# Minibinder variants against Acidianus ribonuclease P protein component 1

The target is ribonuclease P protein component 1 from Acidianus.

Target sequence: MKRPLDLIGLKVKVLSHSNPFFIGLSGVIVFESSKFLYIKSSKGKILMVYKADGIFEIDFKGSHQIMHGYKLMGNIVKRLKKRWTK

Starting binder: SINRPLTERQRILVEVLKTPIETFIGFVKGDFRYISAEMTHEDLLEFFEEILIAMRRNGFTEEEIANVIREEMAKEGELMEEVLRVLRRVFQ

Co-folded model of the target and the binder:
């Protein structure tokens, strides 16, 4: 099952991560790339958070879903880029 | 900087572009606070490509983006010519 690409604008909390500076981070997803979530914190700083080793709580219109970052990896875009770059 | 009014989406994209530049320069200077243990040089370049494509689709010119990149590099005293090469590729 493919994840939709429209996570932008959703609230998120980092529940677990290999980088301890990200644990407990909450904010709004402002951009998403194949390997990273860009989260704007309450202080306004945008942090680049690696997906694959994180566990995230994402607010889908009031329904909180716990998502393992490994399952959020957007590999199809990355594969297309590799073909374009030869 | 960019000398025209930007939509909220466009302002966010400019700030997103600055993030990997700041993160990489911090890494070179020994600031590991914001770096995933699995981030590689190739991952950083793929990042830049993805955000640059999104910025192109949102109406930014190559010159506008290049100016933002050069300003961020100058603030930190580092040069990342690889990023400018990716930018040229995205706009070719």
């Amino acid at each position: 099952m493919k994840r939709p690409l429209d996570l932008i604008g959703l609230k998120v909390k980092v529940l677990s991560h290999s980088n301890p500076f990200f644990i407990g981070l909450s904010g709004v997803i402002v951009f998403e790339s194949s390997k990273f979530l860009y989260i704007k914190s309450s202080k306004g700083k945008i942090l680049m958070v690696y997906k694959a080793d994180g566990i995230f709580e994402i607010d889908f219109k009031g329904s909180h879903q716990i998502m393992h970052g490994y399952k959020l990896m957007g590999n199809i875009v990355k594969r297309l880029k590799k073909r374009w770059t030869k | 900087s960019i000398n025209r009014p930007l939509t909220e989406r466009q302002r966010i994209l400019v700030e997103v572009l600055k993030t990997p530049i700041e993160t990489f320069i911090g890494f070179v200077k020994g600031d590991f606070r914001y770096i995933s243990a699995e981030m590689t040089h190739e991952d950083l370049l793929e990042f830049f490509e993805e955000i640059l494509i999104a910025m192109r689709r949102n109406g930014f010119t190559e010159e506008e983006i290049a100016n933002v990149i050069r300003e961020e590099m100058a603030k930190e005293g580092e040069l990342m010519e690889e990023v400018l090469r990716v930018l040229r590729r995205v706009f070719q």

All structures and binding effects described here are computed predictions, not experimental measurements.

Design 1. With the binder mutations Ile35→Gln, in a loop, and Ile51→Leu, in helix 2, predicted binding is essentially unchanged. Neither this design nor the starting binder is placed reliably on the target, so contacts cannot be compared. The starting binder remains the reference, the best design so far.

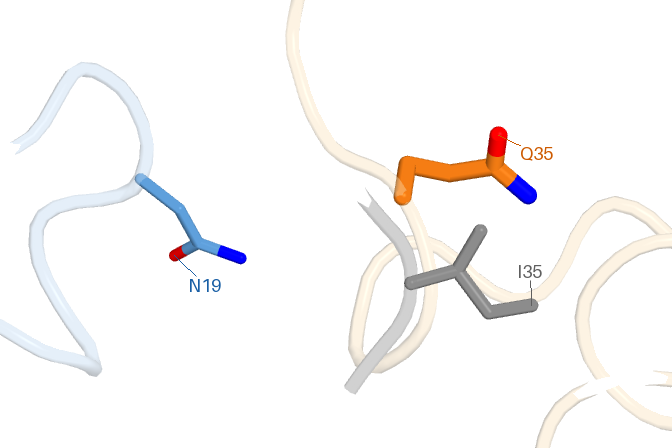
Ile35→Gln beside target Asn19, with the old side chain gray, the new one orange and the target blue. Each close-up shows one of several predicted models, with close polar atoms joined by dashes; only those that persist from model to model count as bonds in the text.

Design 2. Val16→Ile in helix 1, together with Ile51→Arg, is predicted to impair binding. One mutation enlarges a hydrophobic side chain and the other introduces a charge, but there is no dependable pose to explain the result.

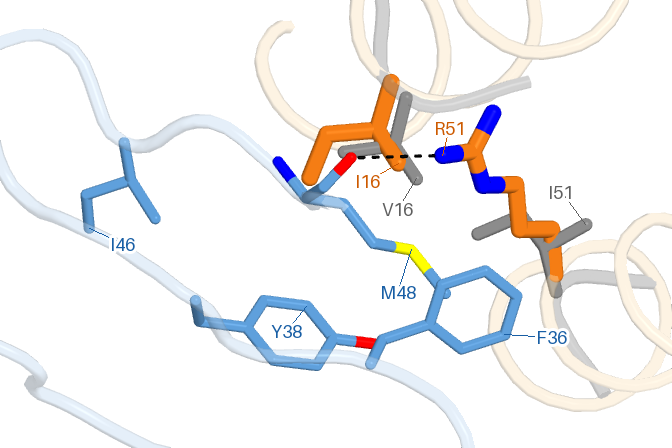
Val16→Ile and Ile51→Arg with target Phe36, Tyr38, Ile46 and Met48, the old binder overlaid on the new pose.

Design 3. Glu15→Phe with Val16→Lys comes out behind in the prediction. The charged and hydrophobic characters of two neighbouring helix 1 positions are exchanged. Placement on the target is again too uncertain to suggest a cause.

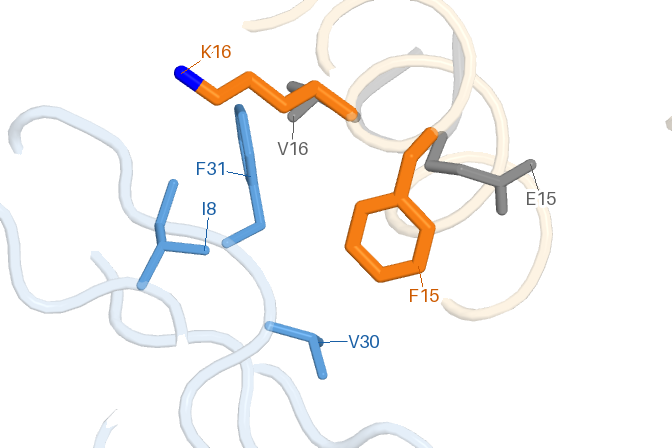
Glu15→Phe and Val16→Lys with target Ile8, Val30 and Phe31, the old binder overlaid on the new pose.

Design 4. Pro20→Ser in helix 1 and Glu38→Ser in the loop are together predicted to improve binding greatly. The pose is now well defined. Ser20 hydrogen-bonds to target Tyr38, while Ser38 makes backbone hydrogen bonds to target Tyr50 and Asp53 and a side-chain bond to Asp53. Removing proline may steady the helix, and removing glutamate may relieve repulsion from that aspartate, although the effects are not separated. This design becomes the reference.

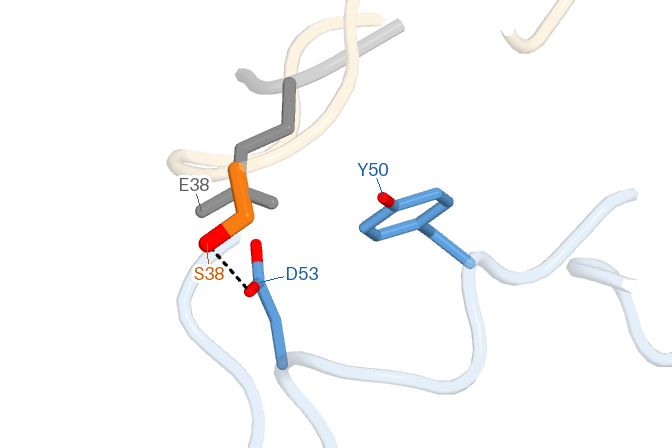
Glu38→Ser with target Tyr50 and Asp53.

Design 5. After the loop mutations Arg33→Tyr and Met39→Ser, predicted binding is sharply reduced. Tyr33 still rests on target Phe21 but lacks the backbone bond to target Asn19. Met39 lies against target Phe36 and Tyr50, whereas the short, polar serine only grazes Phe36, probably leaving these rings poorly covered. Binder Ala37 also loses its backbone bonds to target Ser18 and Asp53.

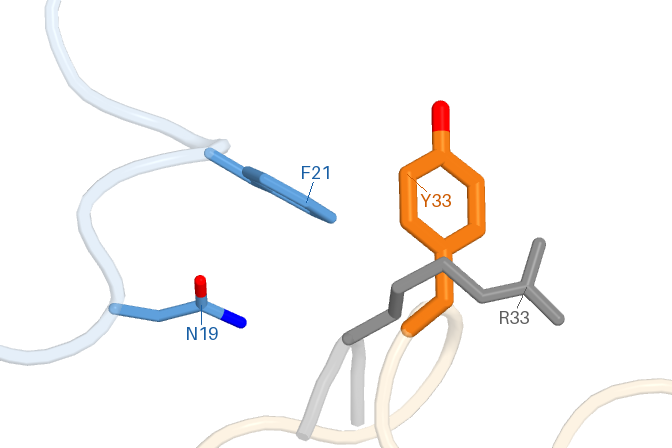
Arg33→Tyr with target Asn19 and Phe21.

Design 6. Phe32→Tyr in the loop and Asp43→Trp in helix 2 are predicted to impair binding. Position 32 makes only marginal contact with either ring. Asp43 forms a salt bridge with target Lys35 and a hydrogen bond to target Tyr50. The uncharged tryptophan touches both residues but loses those bonds and the contact with target Phe36, a plausible source of the decline.

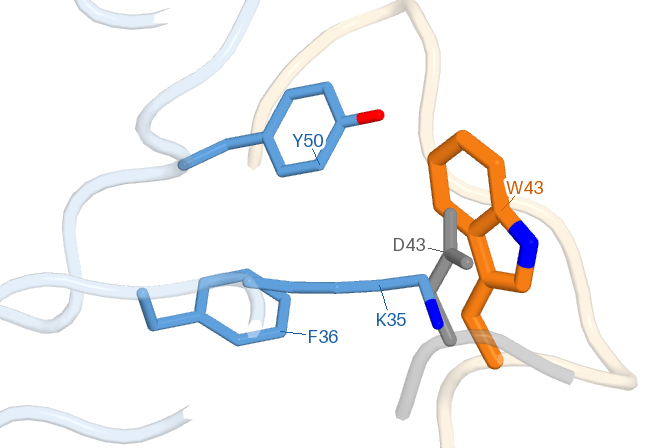
Asp43→Trp with target Lys35, Phe36 and Tyr50.

Design 7. Val16→Ile with the loop mutation Ser36→His comes out far behind in the prediction. Both larger residues gain a partner, Ile16 reaching target Ile46 and His36 reaching target Phe22. However, the backbone bonds from binder Ala37 to target Ser18 and from binder Ser38 to target Asp53 disappear, suggesting that the added bulk displaces the loop.

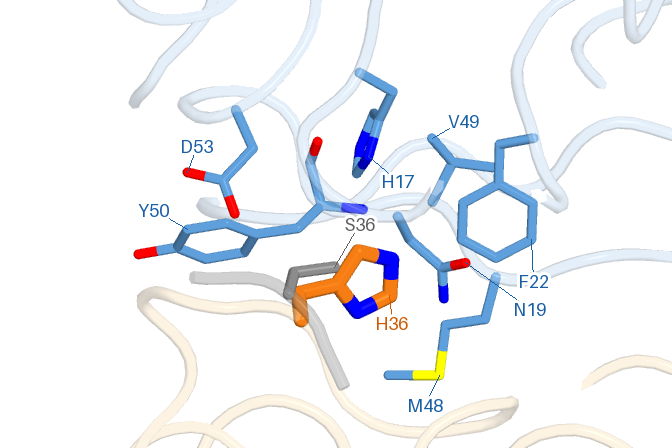
Ser36→His among target residues including Phe22, Tyr50 and Asp53.

Design 8. Combining Phe32→Val with Glu50→Leu in helix 2 is predicted to impair binding severely. Val32 sits more firmly on target Phe21 than the phenylalanine does. Leu50 retains contact with target Ser33, but cannot form the glutamate's hydrogen bonds to the backbone and side chain of target Ser34. That loss may outweigh the added packing.

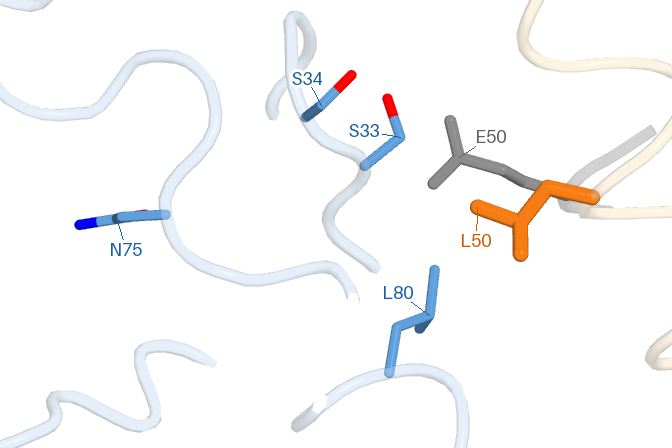
Glu50→Leu with target Ser33, Ser34, Asn75 and Leu80.

Design 9. With Ser20→Met and Ile51→Tyr, predicted binding is greatly reduced. In the reference, Ser20 bonds to target Tyr38 and Ile51 lies on target Phe31. The bulkier replacements may not fit these sites, but the design has no reliable pose in which to check.

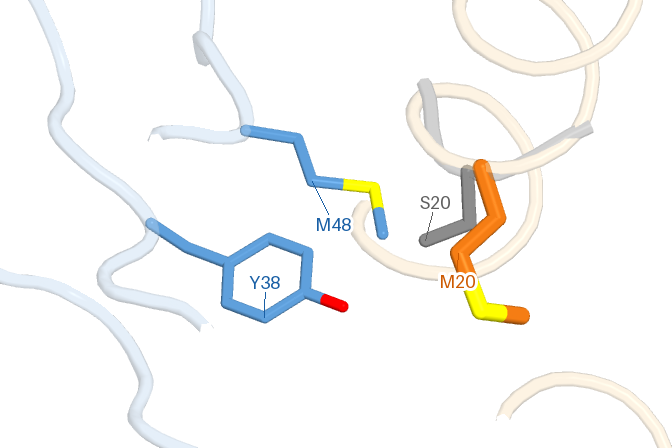
Ser20→Met with target Tyr38 and Met48.

Design 10. Ser20→Thr and Ala37→Gly together come out far behind in the prediction. The contacts do not explain this: Thr20 keeps the bond to target Tyr38 and adds packing against target Met48, and Gly37 keeps its backbone bonds. Glycine may loosen the loop, or the β-branched threonine may suit the helix poorly.

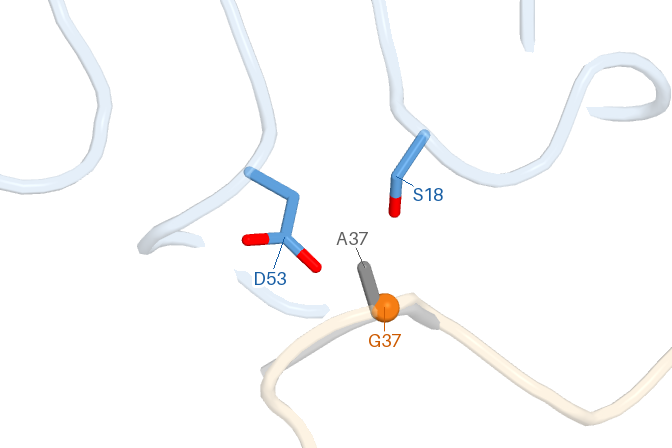
Ala37→Gly with target Ser18 and Asp53.

Design 11. Ala37→Ile with Glu50→Gln is predicted to impair binding. Ile37 preserves the backbone bonds and adds side-chain contact with target Ser18. Gln50 still hydrogen-bonds to target Ser34 but no longer packs against it. A neutral amide may accept those bonds less strongly than a carboxylate, though neither mutation is tested alone.

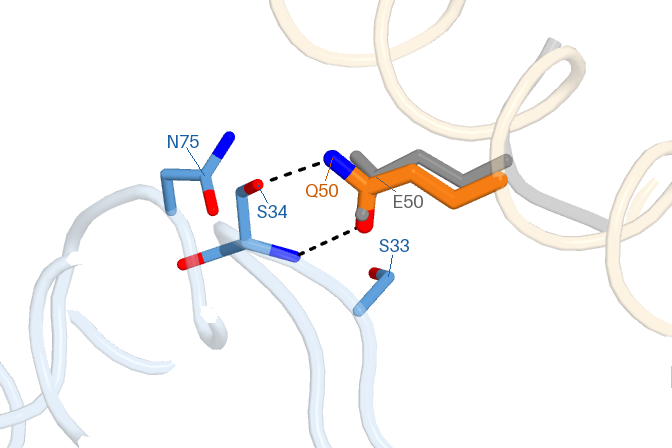
Glu50→Gln with target Ser33, Ser34 and Asn75.

Design 12. With Phe32→Pro and Ile51→Leu, predicted binding is improved. The contacts offer little explanation: position 32 still only brushes target Asn19 and Phe21, position 51 stays on target Phe31, and binder Glu50 loses its packing against target Ser34. Proline may stiffen the loop, and leucine generally favors a helix more than isoleucine does. Both mutations are carried forward in the new reference.

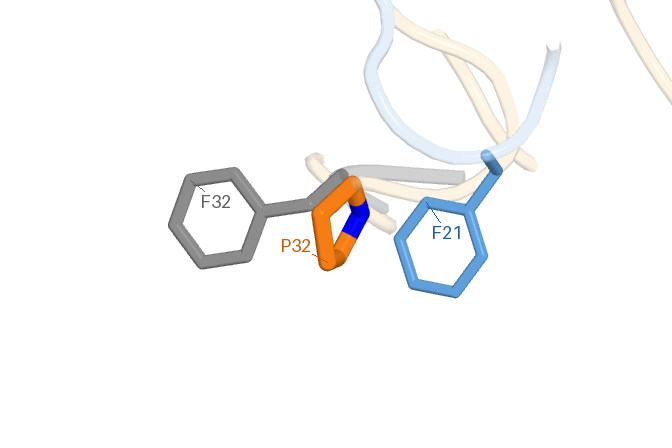
Phe32→Pro with target Phe21.

Design 13. The helix 1 pair Leu13→Ser and Glu15→Phe comes out behind in the prediction. Phe15 contacts target Ile46 as the glutamate does. Ser13 gives up the leucine's packing against target Phe31, and binder Ala54 loses contact with the same ring, so thinner hydrophobic cover there is a likely cost.

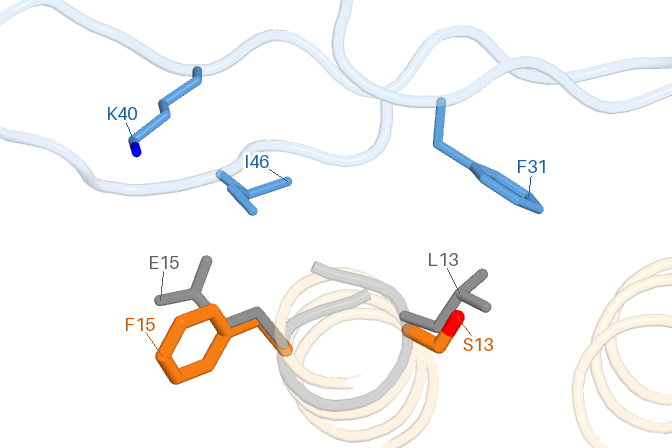
Leu13→Ser and Glu15→Phe with target Phe31, Lys40 and Ile46.

Design 14. Met39→Phe and Asp43→Met are predicted to impair binding strongly. Phe39 maintains contact with target Phe36 and Tyr50. Met43 touches only the latter, without the hydrogen bond to it or the salt bridge to target Lys35, and binder Ala37 loses its backbone bonds. As in design 6, the loss of aspartate is a plausible cause, although the rigid ring at position 39 could also shift the loop.

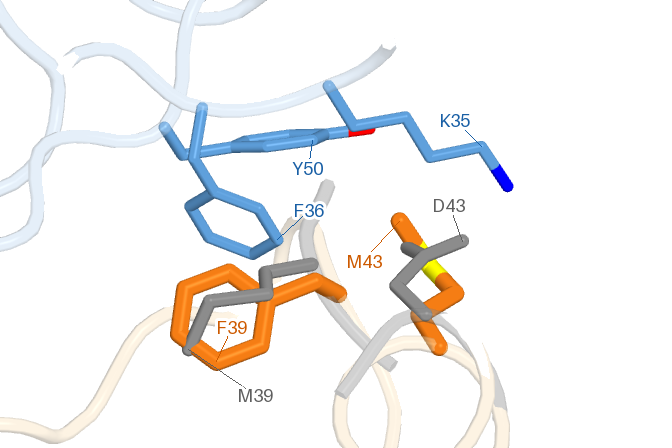
Met39→Phe and Asp43→Met with target Lys35, Phe36 and Tyr50.

Design 15. The helix 2 pair Leu44→Gln and Phe47→Ala comes out ahead in the prediction. Leu44 contacts target Phe36 and Met48, and Phe47 contacts these plus target Phe31, Ser33 and Tyr38. Their replacements reach only Phe36, the glutamine marginally, and binder Ser20 loses its bond to target Tyr38. In exchange, binder Glu15 gains a salt bridge with target Lys40, and binder Thr19 and Glu50 gain packing against target Ile46 and Ser34, respectively. Less central bulk may let the surrounding residues settle more favorably. This design becomes the reference.

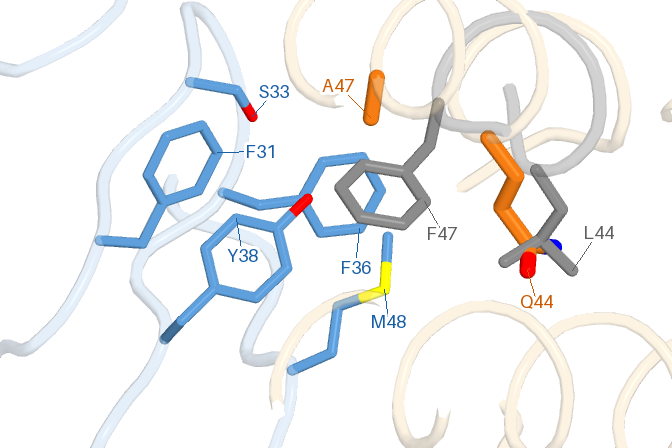
Leu44→Gln and Phe47→Ala with target Phe31, Ser33, Phe36, Tyr38 and Met48.

Design 16. After Thr19→Gly in helix 1 and Met39→Leu, predicted binding is reduced. Leu39 keeps the methionine's aromatic partners. Gly19 loses the threonine's hydrogen bond to the backbone of target Ile46 and nearly all its contact with target Ile46 and Leu47, and may also weaken the helix. New contacts from binder Pro32 to target Asn19 and Phe21 apparently do not compensate.

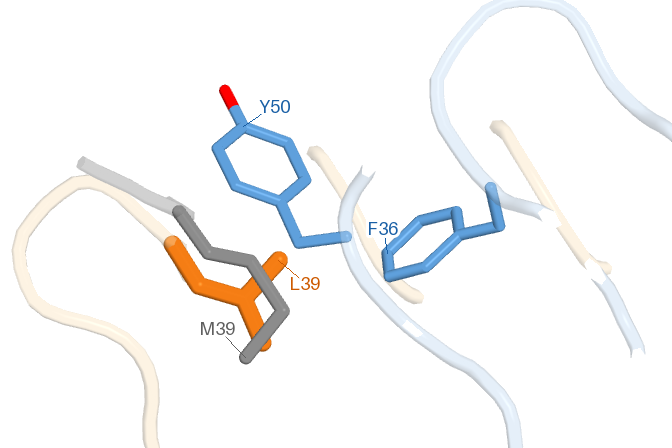
Met39→Leu with target Phe36 and Tyr50.

Design 17. With Ala37→Ile and the helix 2 mutation Arg57→Tyr, predicted binding is about unchanged. Ile37 again keeps its backbone bonds and adds packing against target Ser18. Tyr57 rests on target Thr85, replacing the arginine's glancing contacts with target Lys81 and Trp84. The apparent tolerance of Ile37 hints that Glu50→Gln is the costlier mutation in design 11. The reference is retained.

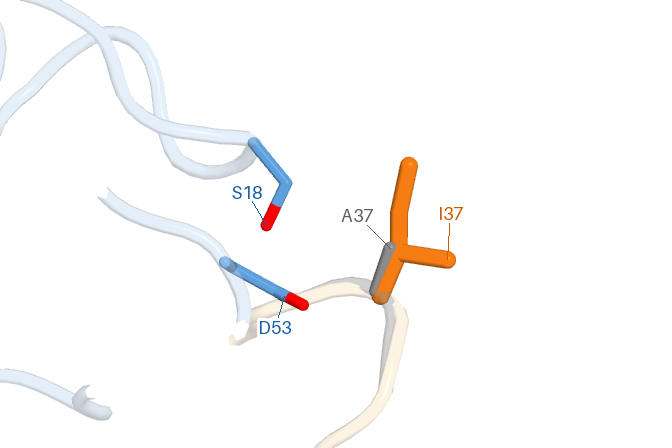
Ala37→Ile with target Ser18 and Asp53.

The best design overall is design 15, which has a confidently modelled interface and comes out far ahead of the starting binder in the prediction. It carries Pro20→Ser, Phe32→Pro, Glu38→Ser, Leu44→Gln, Phe47→Ala and Ile51→Leu.

Final binder: SINRPLTERQRILVEVLKTSIETFIGFVKGDPRYISASMTHEDQLEAFEELLIAMRRNGFTEEEIANVIREEMAKEGELMEEVLRVLRRVFQ

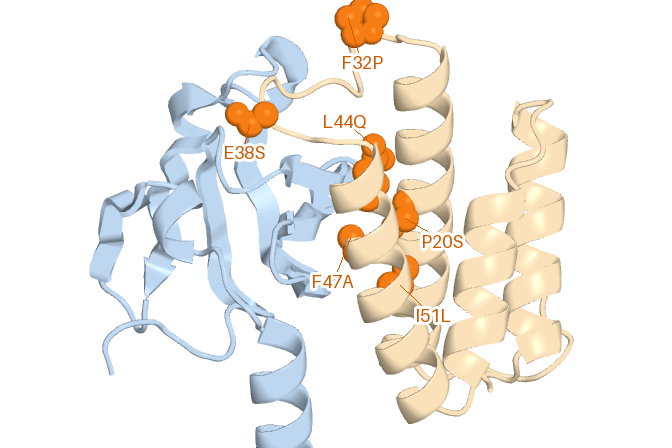
The final complex, with the target pale blue, the binder pale orange and side chains that differ from the start as orange spheres.

Because the mutations come in pairs, preferences at single positions are inferences. The predictions favor a binder that covers the target's hydrophobic residues with small or medium side chains: Leu13, Val16, Leu51 and Ala54 around target Phe31, Met39 on target Phe36 and Tyr50, and Thr19 on target Ile46 and Leu47. Ala47 with Gln44 is preferred to the larger hydrophobic pair. Acidic binder residues complete the interface, with Asp43 and Glu46 facing target Lys35, Glu15 facing target Lys40, Glu22 facing target Lys45 and Glu50 bonding to target Ser34.

The predictions also favor serines at binder positions 20 and 38, Pro32 in combination with Leu51, and a loop whose backbone can bond to target Ser18, Asn19 and Asp53. They disfavor designs that remove the carboxylate at binder position 43 or 50, shrink position 13 or 39 to serine, place glycine at 19 or 37, or add bulk at 20 or 36.